Researcher: How does a nanobody grip a surface of strands and loops where hydrophobic side chains lie among threonines and charged groups? Covering the former is favorable, but burying the others costs them their water. Our target is a carboxypeptidase regulatory-like domain-containing protein from Adhaeretor mobilis, possibly just one domain of it.

Target: MGCGQFAALALLLAVFGGCAEEVRNPNGRVLVTGEVQYNGKPLTGGSASFAVADNRRRKSRGLIKPDGTFIITNVPMGAVVISIETDSMYYGARDMYVEIPKKYTSYDTSGFTGEVKEEDNHFVLKLVDE

Starting nanobody: QVQLQESGGGLVQAGGSLRLSCAASGSTSSLFLMGWYRQAPGKEREFVAGIINTGSTYYADSVKGRFTISRDNDTVYLQMNSLKPEDTAVYYCAAIEVSRSGGRNSKSYWGQGTQVTVSS

Co-folded model of the target and the binder:
């Protein structure tokens, strides 16, 4: 994994200043940051789940903080579908529960998609009522 | 347009403490996250800790309870207590800038790294 190994795979050399970082494991997992809004205000809890669009078993999720932000450190790379749930608030912090439209709770209906790359993965997810 | 300068690395005995600093300069107004990654020999670079522009903090499980990230203006600190030999790595400051337009426009910036060595 060090500098100079697999020199033929050094396609990303210029991105990191010459001495190549090795091509990362194509099944690797990377950091994703995000912001979730509901009706223009931060969604104050729940979780965001990312799954590879053509292999839903490759997935990860992260908790949404009260400021509407999340960081997930182990998201699989590739084309993804995203869902948001807040039912965890009901069972864990009922007095803070925020109900959201059910369409966002499924990868198939949420409308949230994107591409997770080796770097620069920030998502803004805007939920609205009907 | 953002430059990151780390300092504070060094050699320390197991159980000891170090404090890393990272000063950001340049066009810093759009920084969403500042934080730290580390890379030990023969391992992939891994997330250590981060602080976002609203003040929320995040930690890798391996450092929770021992490391504390904090921010003062454009400078981020990582207080590392109860250091272990497995914390030995090059620590990189990182920043994520997020553009207000387009929703997915982000850019990562990296420092040059500072060596932390924990001897037993």
């Amino acid at each position: 994994m060090g500098c100079g190994q697999f020199a033929a795979l050094a396609l990303l050399l210029a991105v990191f200043g010459g001495c190549a970082e090795e091509v990362r494991n194509p099944n690797g997992r990377v950091l994703v940051t995000g912001e979730v809004q509901y009706n223009g205000k931060p969604l104050t809890g729940g979780s965001a789940s990312f799954a590879v669009a053509d292999n839903r078993r490759r997935k990860s999720r992260g908790l949404i903080k009260p400021d509407g932000t999340f960081i997930i450190t182990n998201v699989p790379m590739g084309a993804v579908v995203i869902s948001i749930e807040t039912d965890s608030m009901y069972y864990g912090a009922r007095d803070m529960y925020v109900e959201i439209p059910k369409k966002y709770t499924s990868y198939d209906t949420s409308g949230f998609t994107g591409e997770v790359k080796e770097e620069d993965n920030h998502f803004v997810l805007k939920l609205v009522d009907e | 347009q953002v430059q990151l300068q780390e300092s504070g690395g060094g050699l320390v005995q197991a159980g000891g403490s170090l404090r890393l600093s990272c000063a950001a300069s340049g066009s810093t107004s759009s920084l969403f996250l500042m934080g730290w990654y580390r890379q030990a020999p023969g391992k992939e670079r891994e997330f250590v800790a981060g602080i976002i522009n609203t003040g929320s903090t995040y930690y890798a499980d391996s450092v929770k309870g021992r490391f504390t990230i904090s921010r003062d203006n454009d400078t981020v600190y990582l207080q590392m207590n109860s250091l272990k030999p497995e914390d030995t790595a090059v620590y990189y400051c990182a920043a994520i800038e997020v553009s207000r337009s387009g929703g997915r426009n982000s850019k990562s910036y990296w420092g040059q790294g500072t060596q932390v060595t924990v001897s037993s």

Modeller: The structures and outcomes here are all computed predictions, not measurements. Numbering runs sequentially along each chain, without an antibody scheme. The nanobody's CDR1 and CDR2 loops face the target's T33, E35 and the stretch from K65 to I71, while CDR3 lies along D120 to F123.

Researcher: What happens with the nanobody substitutions L33K in CDR1, and I52T and T57I in CDR2?

Modeller: The variant is predicted to bind far more weakly. L33 originally rests on the target's I71 and I52 on its T69, while T57 only grazes K65. The variant has no reliable placement, perhaps because two hydrophobic contacts turn charged or polar. We keep the starting design.

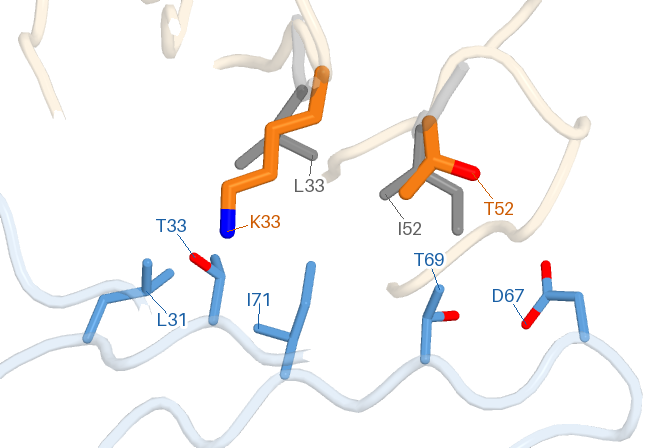
L33K and I52T overlaid on the earlier pose near the target's T69 and I71, with old side chains gray, new ones orange and target residues blue. Only one of the repeated predictions is pictured each time, with dashes for its possible hydrogen bonds; the discussion ignores those that don't recur across predictions.

Researcher: And Y58F in CDR2, with R100Y and N105S in CDR3?

Modeller: These are expected to enhance affinity greatly. F58 gives up the tyrosine's hydrogen bond to the target's T69 but still covers K65, F70 and I71. Y100 hydrogen-bonds to the target's E35, whereas R100 had no lasting contact, and neither residue at 105 has one. The new bond may help, though no substitution is isolated and neighboring contacts also shift. This becomes the best design so far.

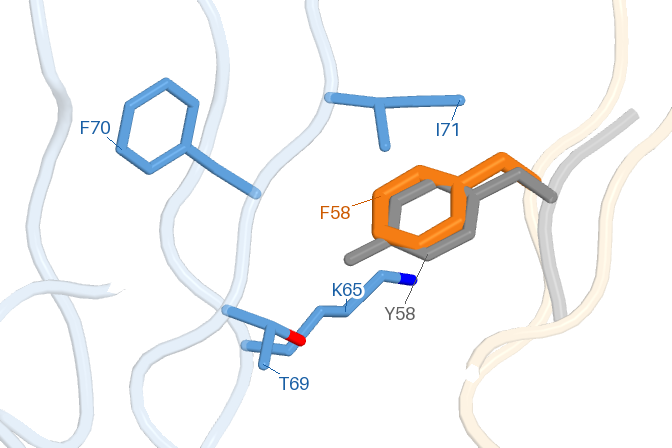
Y58F beside the target's K65, T69, F70 and I71.

Researcher: From there, what about F32D in CDR1, F58V and, in CDR3, S106N?

Modeller: That variant is much less likely to bind, by the model, and is set aside. F32 spans the target's T33, E35, T69 and H122, and S106 hydrogen-bonds to D120. No dependable pose emerges, but aspartate could repel E35, and valine offers less surface than the F58 ring.

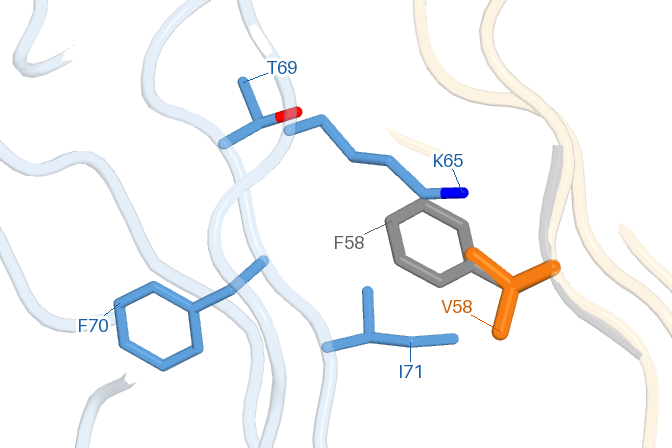
F58V on the earlier pose, with the target's K65, T69, F70 and I71.

Researcher: How does F32Q fare with I52Y and, in CDR3, R104F?

Modeller: Predicted binding is far weaker, so none is kept. R104 lies against the target's V124, near the like-charged K126. The new arrangement is uncertain, but any relief of that repulsion may be outweighed by losing the F32 ring or crowding the target's T69 with tyrosine.

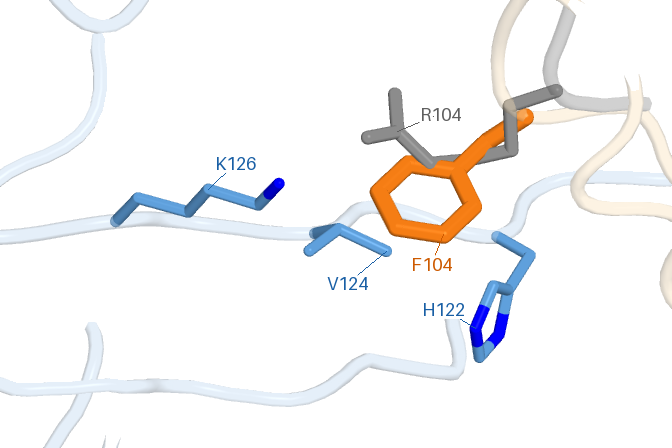
R104F on the earlier pose, near the target's H122, V124 and K126.

Researcher: What do I96L and S108T do in CDR3?

Modeller: They are expected to reduce affinity. I96 only brushes the target's L31 and T33, and S108 its E119 and D120. Now L96 sits against T33, and T108 hydrogen-bonds to D120 through both backbone and side chain. Other contacts come and go, including the loss of the nanobody's S56 against K65, but they don't clearly explain the decline. The best design so far stands.

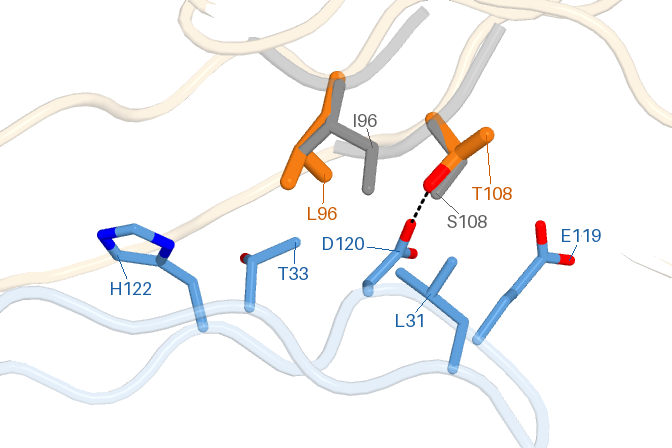
I96L and S108T among the target's L31, T33, E119, D120 and H122.

Researcher: Suppose F32N comes with V98A and Y100M in CDR3?

Modeller: By the model, binding becomes much less likely, and we discard the variant. F32 and V98 both lean on the target's H122, so shrinking them plausibly leaves it poorly covered. Methionine also lacks the hydroxyl that Y100 offers E35. Without a credible pose, this remains inference.

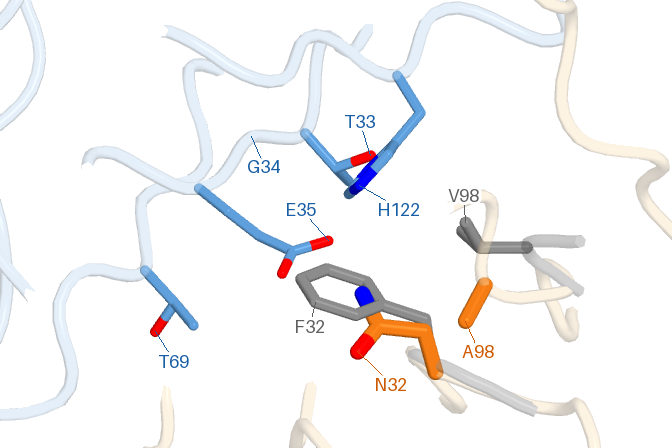
F32N and V98A on the earlier pose, near the target's T33, E35, T69 and H122.

Researcher: What about L33F, Y100W and, also in CDR3, K107R?

Modeller: A large drop in affinity is predicted, so these are left behind. L33 here just skims the target's L31 and T33, and K107 bonds to D120 through its backbone, which arginine could also do. The model cannot place the variant securely. The larger rings may fit poorly, or Y100's bond to E35 may be missed.

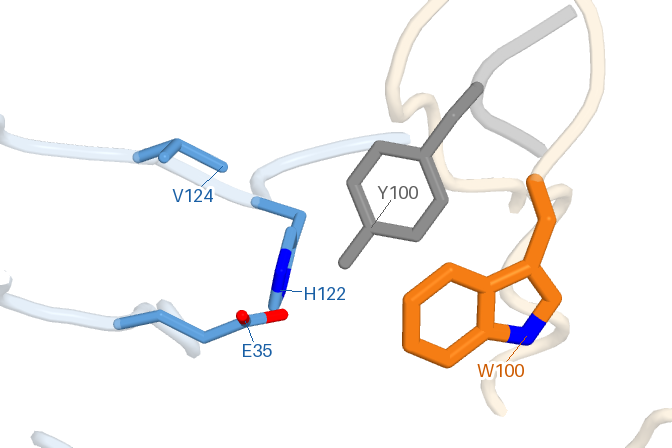
Y100W with the target's E35, H122 and V124.

Researcher: And L33F with Y100L?

Modeller: This pair is also predicted to bind far more weakly, has no settled pose and is dropped. Leucine cannot hydrogen-bond to the target's E35. Methionine, tryptophan and leucine at 100 all accompany losses, which fits a preference for tyrosine, but the last two share L33F, which could itself be responsible.

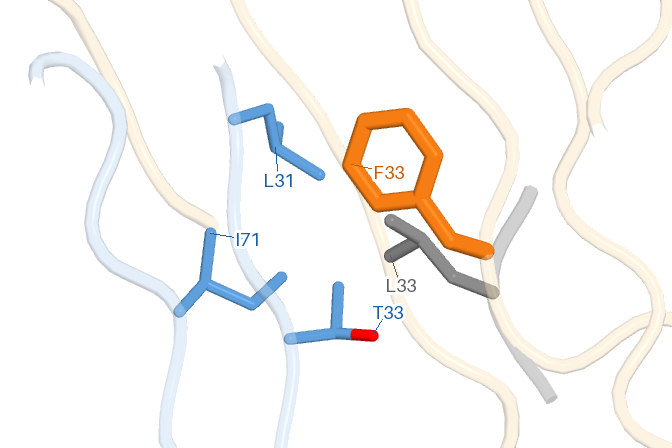
L33F near the target's L31, T33 and I71.

Researcher: What comes of F32T, S56T in CDR2, and R104M?

Modeller: Expected affinity falls sharply, and none carries forward. S56 touches the target's K65 and hydrogen-bonds to D67. Threonine retains a hydroxyl there, and methionine could still cover V124 as R104 does. The pose is unresolved, but I suspect the missing F32 ring, since all four replacements accompany large losses, though never alone.

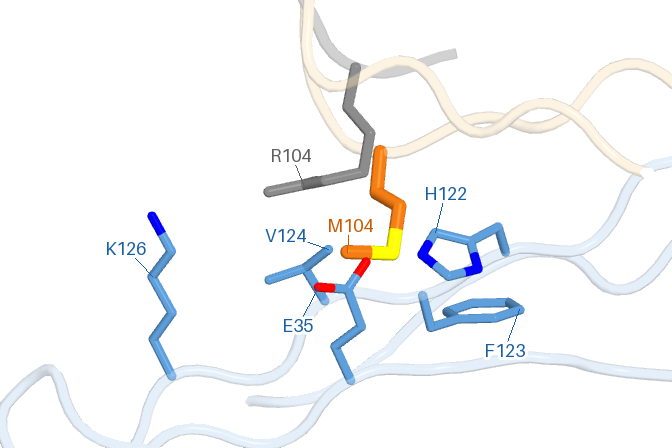
R104M on the earlier pose, near the target's H122, F123, V124 and K126.

Researcher: How about I52V with S108T?

Modeller: This variant is predicted to bind more tightly and becomes the best design so far. V52 keeps isoleucine's contact with the target's T69 using one less carbon, and T108 again bonds to D120. The nanobody's L33 regains I71, its S106 bonds to the D120 backbone, and its framework F47 trades I71 for L31. Those gains also appear with I96L and S108T, so the difference may lie in having valine at 52 or retaining isoleucine at 96.

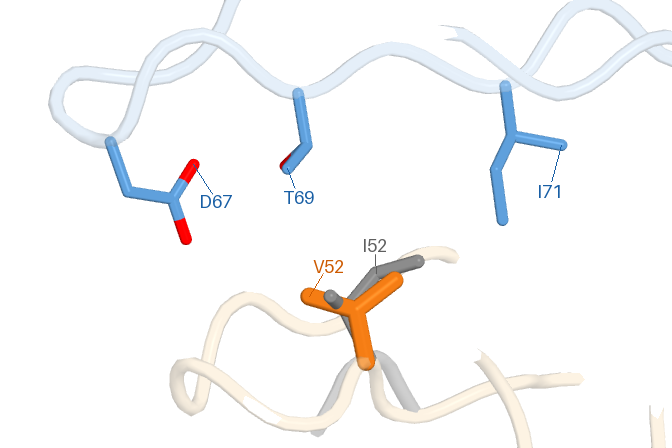
I52V beside the target's D67, T69 and I71.

Researcher: On that background, what do F58D and S106P do?

Modeller: They are expected to reduce affinity greatly and are not retained. Of the ring's target partners K65, F70 and I71, D58 keeps only I71. P106 lies against D120, N121 and H122 but cannot donate serine's hydrogen bond, and the nanobody's R104 loses V124. Proline's added contacts apparently do not compensate.

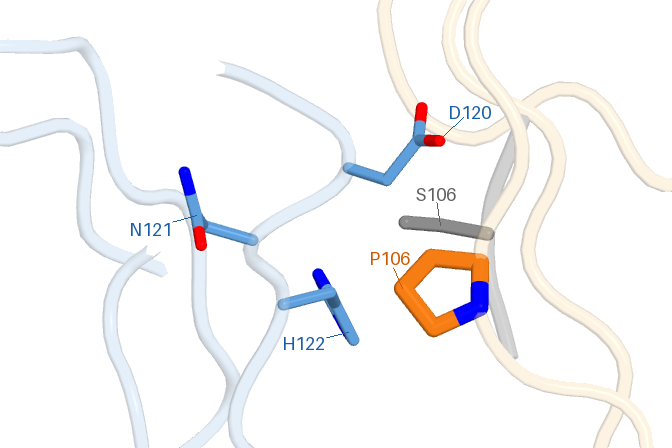
S106P against the target's D120, N121 and H122.

Researcher: What of V98S, R104W and S106Y, all in CDR3?

Modeller: The model makes binding far less likely, so we stay with the best design so far. In it, R104 hydrogen-bonds to the target's H122 backbone and lies along H122, F123 and V124. The variant finds no convincing position. Two bulky rings may crowd this edge, while serine removes V98's hydrophobic contact with H122.

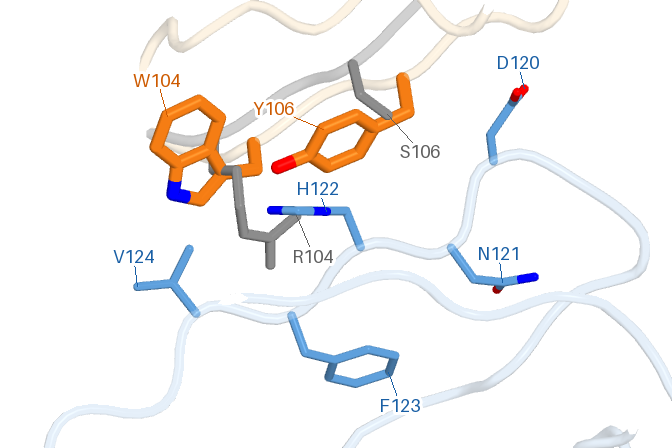
S106Y and R104W along the target's D120 to V124.

Researcher: And V52T with S106A?

Modeller: Binding is predicted to be much weaker, and both are dropped. T52 still meets the target's T69, and A106 touches D120 but loses the hydrogen bond to its backbone. Threonine is shaped like valine, so the cost may come from burying a hydroxyl at 52, removing one at 106, or both.

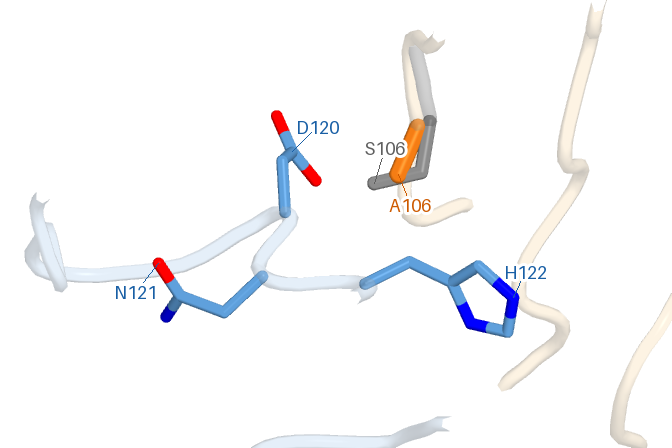
S106A near the target's D120, N121 and H122.

Researcher: What happens with L33T, T54W in CDR2, and T108K?

Modeller: That variant is much less likely to bind, by the model, and is not adopted. L33 covers the target's I71, while T54 and T108 hydrogen-bond to D67 and D120. No trustworthy pose results. Small hydroxyl side chains may suit these aspartates better than bulky tryptophan or even oppositely charged lysine.

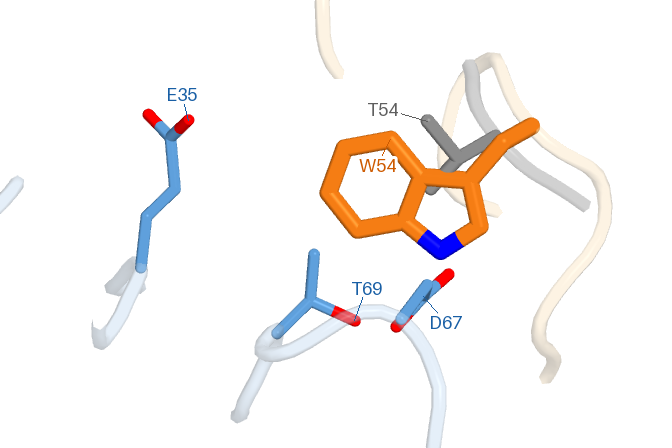
T54W on the earlier pose, near the target's E35, D67 and T69.

Researcher: And L33G, V52L and R104D?

Modeller: Together they are expected to reduce affinity steeply. G33 loses the target's I71, although L52 still reaches T69. D104 retains only V124, giving up F123 and the bond to H122, and the nanobody's S56 leaves K65. The shorter side chains at 33 and 104 probably leave too much uncovered, so this variant is dropped.

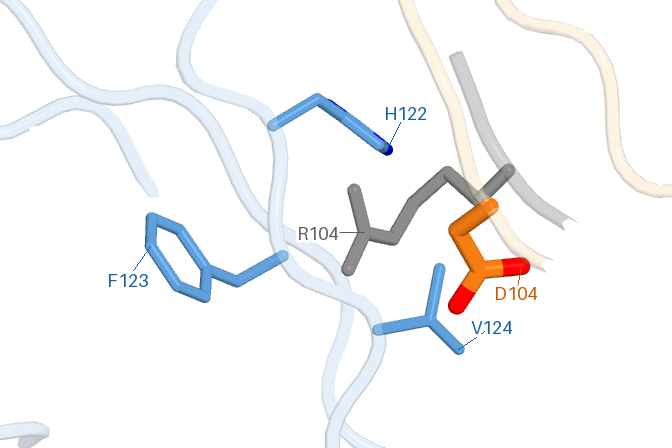
R104D beside the target's H122, F123 and V124.

Researcher: Which design comes out best overall?

Modeller: The one carrying I52V, Y58F, R100Y, N105S and S108T. It has a confidently modelled interface and is predicted to bind far more tightly than the start.

Final nanobody: QVQLQESGGGLVQAGGSLRLSCAASGSTSSLFLMGWYRQAPGKEREFVAGIVNTGSTFYADSVKGRFTISRDNDTVYLQMNSLKPEDTAVYYCAAIEVSYSGGRSSKTYWGQGTQVTVSS

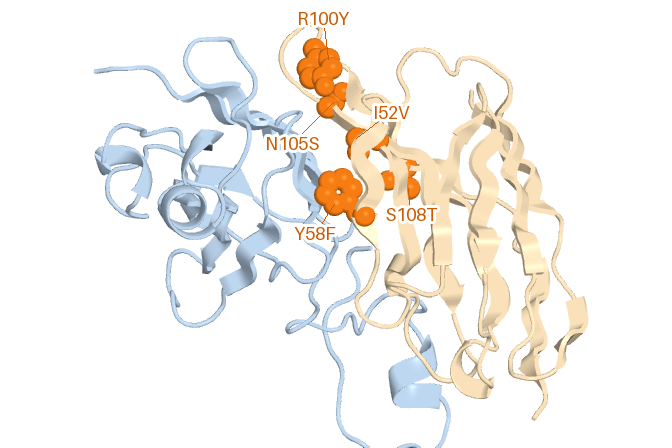
The whole final complex, with the target pale blue, the nanobody pale orange and side chains that differ from the start as orange spheres.

Researcher: So what does this target want from a binder?

Modeller: The predictions favor aromatic rings at nanobody position 32, across the target's T33, E35, T69 and H122, and at 58, over K65, F70 and I71. Around them they favor modest hydrophobic residues: L33 on I71, V52 on T69 and V98 on H122. The target's acidic residues pair with hydroxyls: T54 and S56 with D67, Y100 with E35, and S106 and T108 with D120. R104 supplies reach and a hydrogen bond along H122 to V124.

They disfavor replacing those rings with small or polar residues, making the hydrophobic contacts polar, and removing or crowding the hydroxyls. Because the substitutions come in groups, these preferences are firmer as a pattern than at any single position.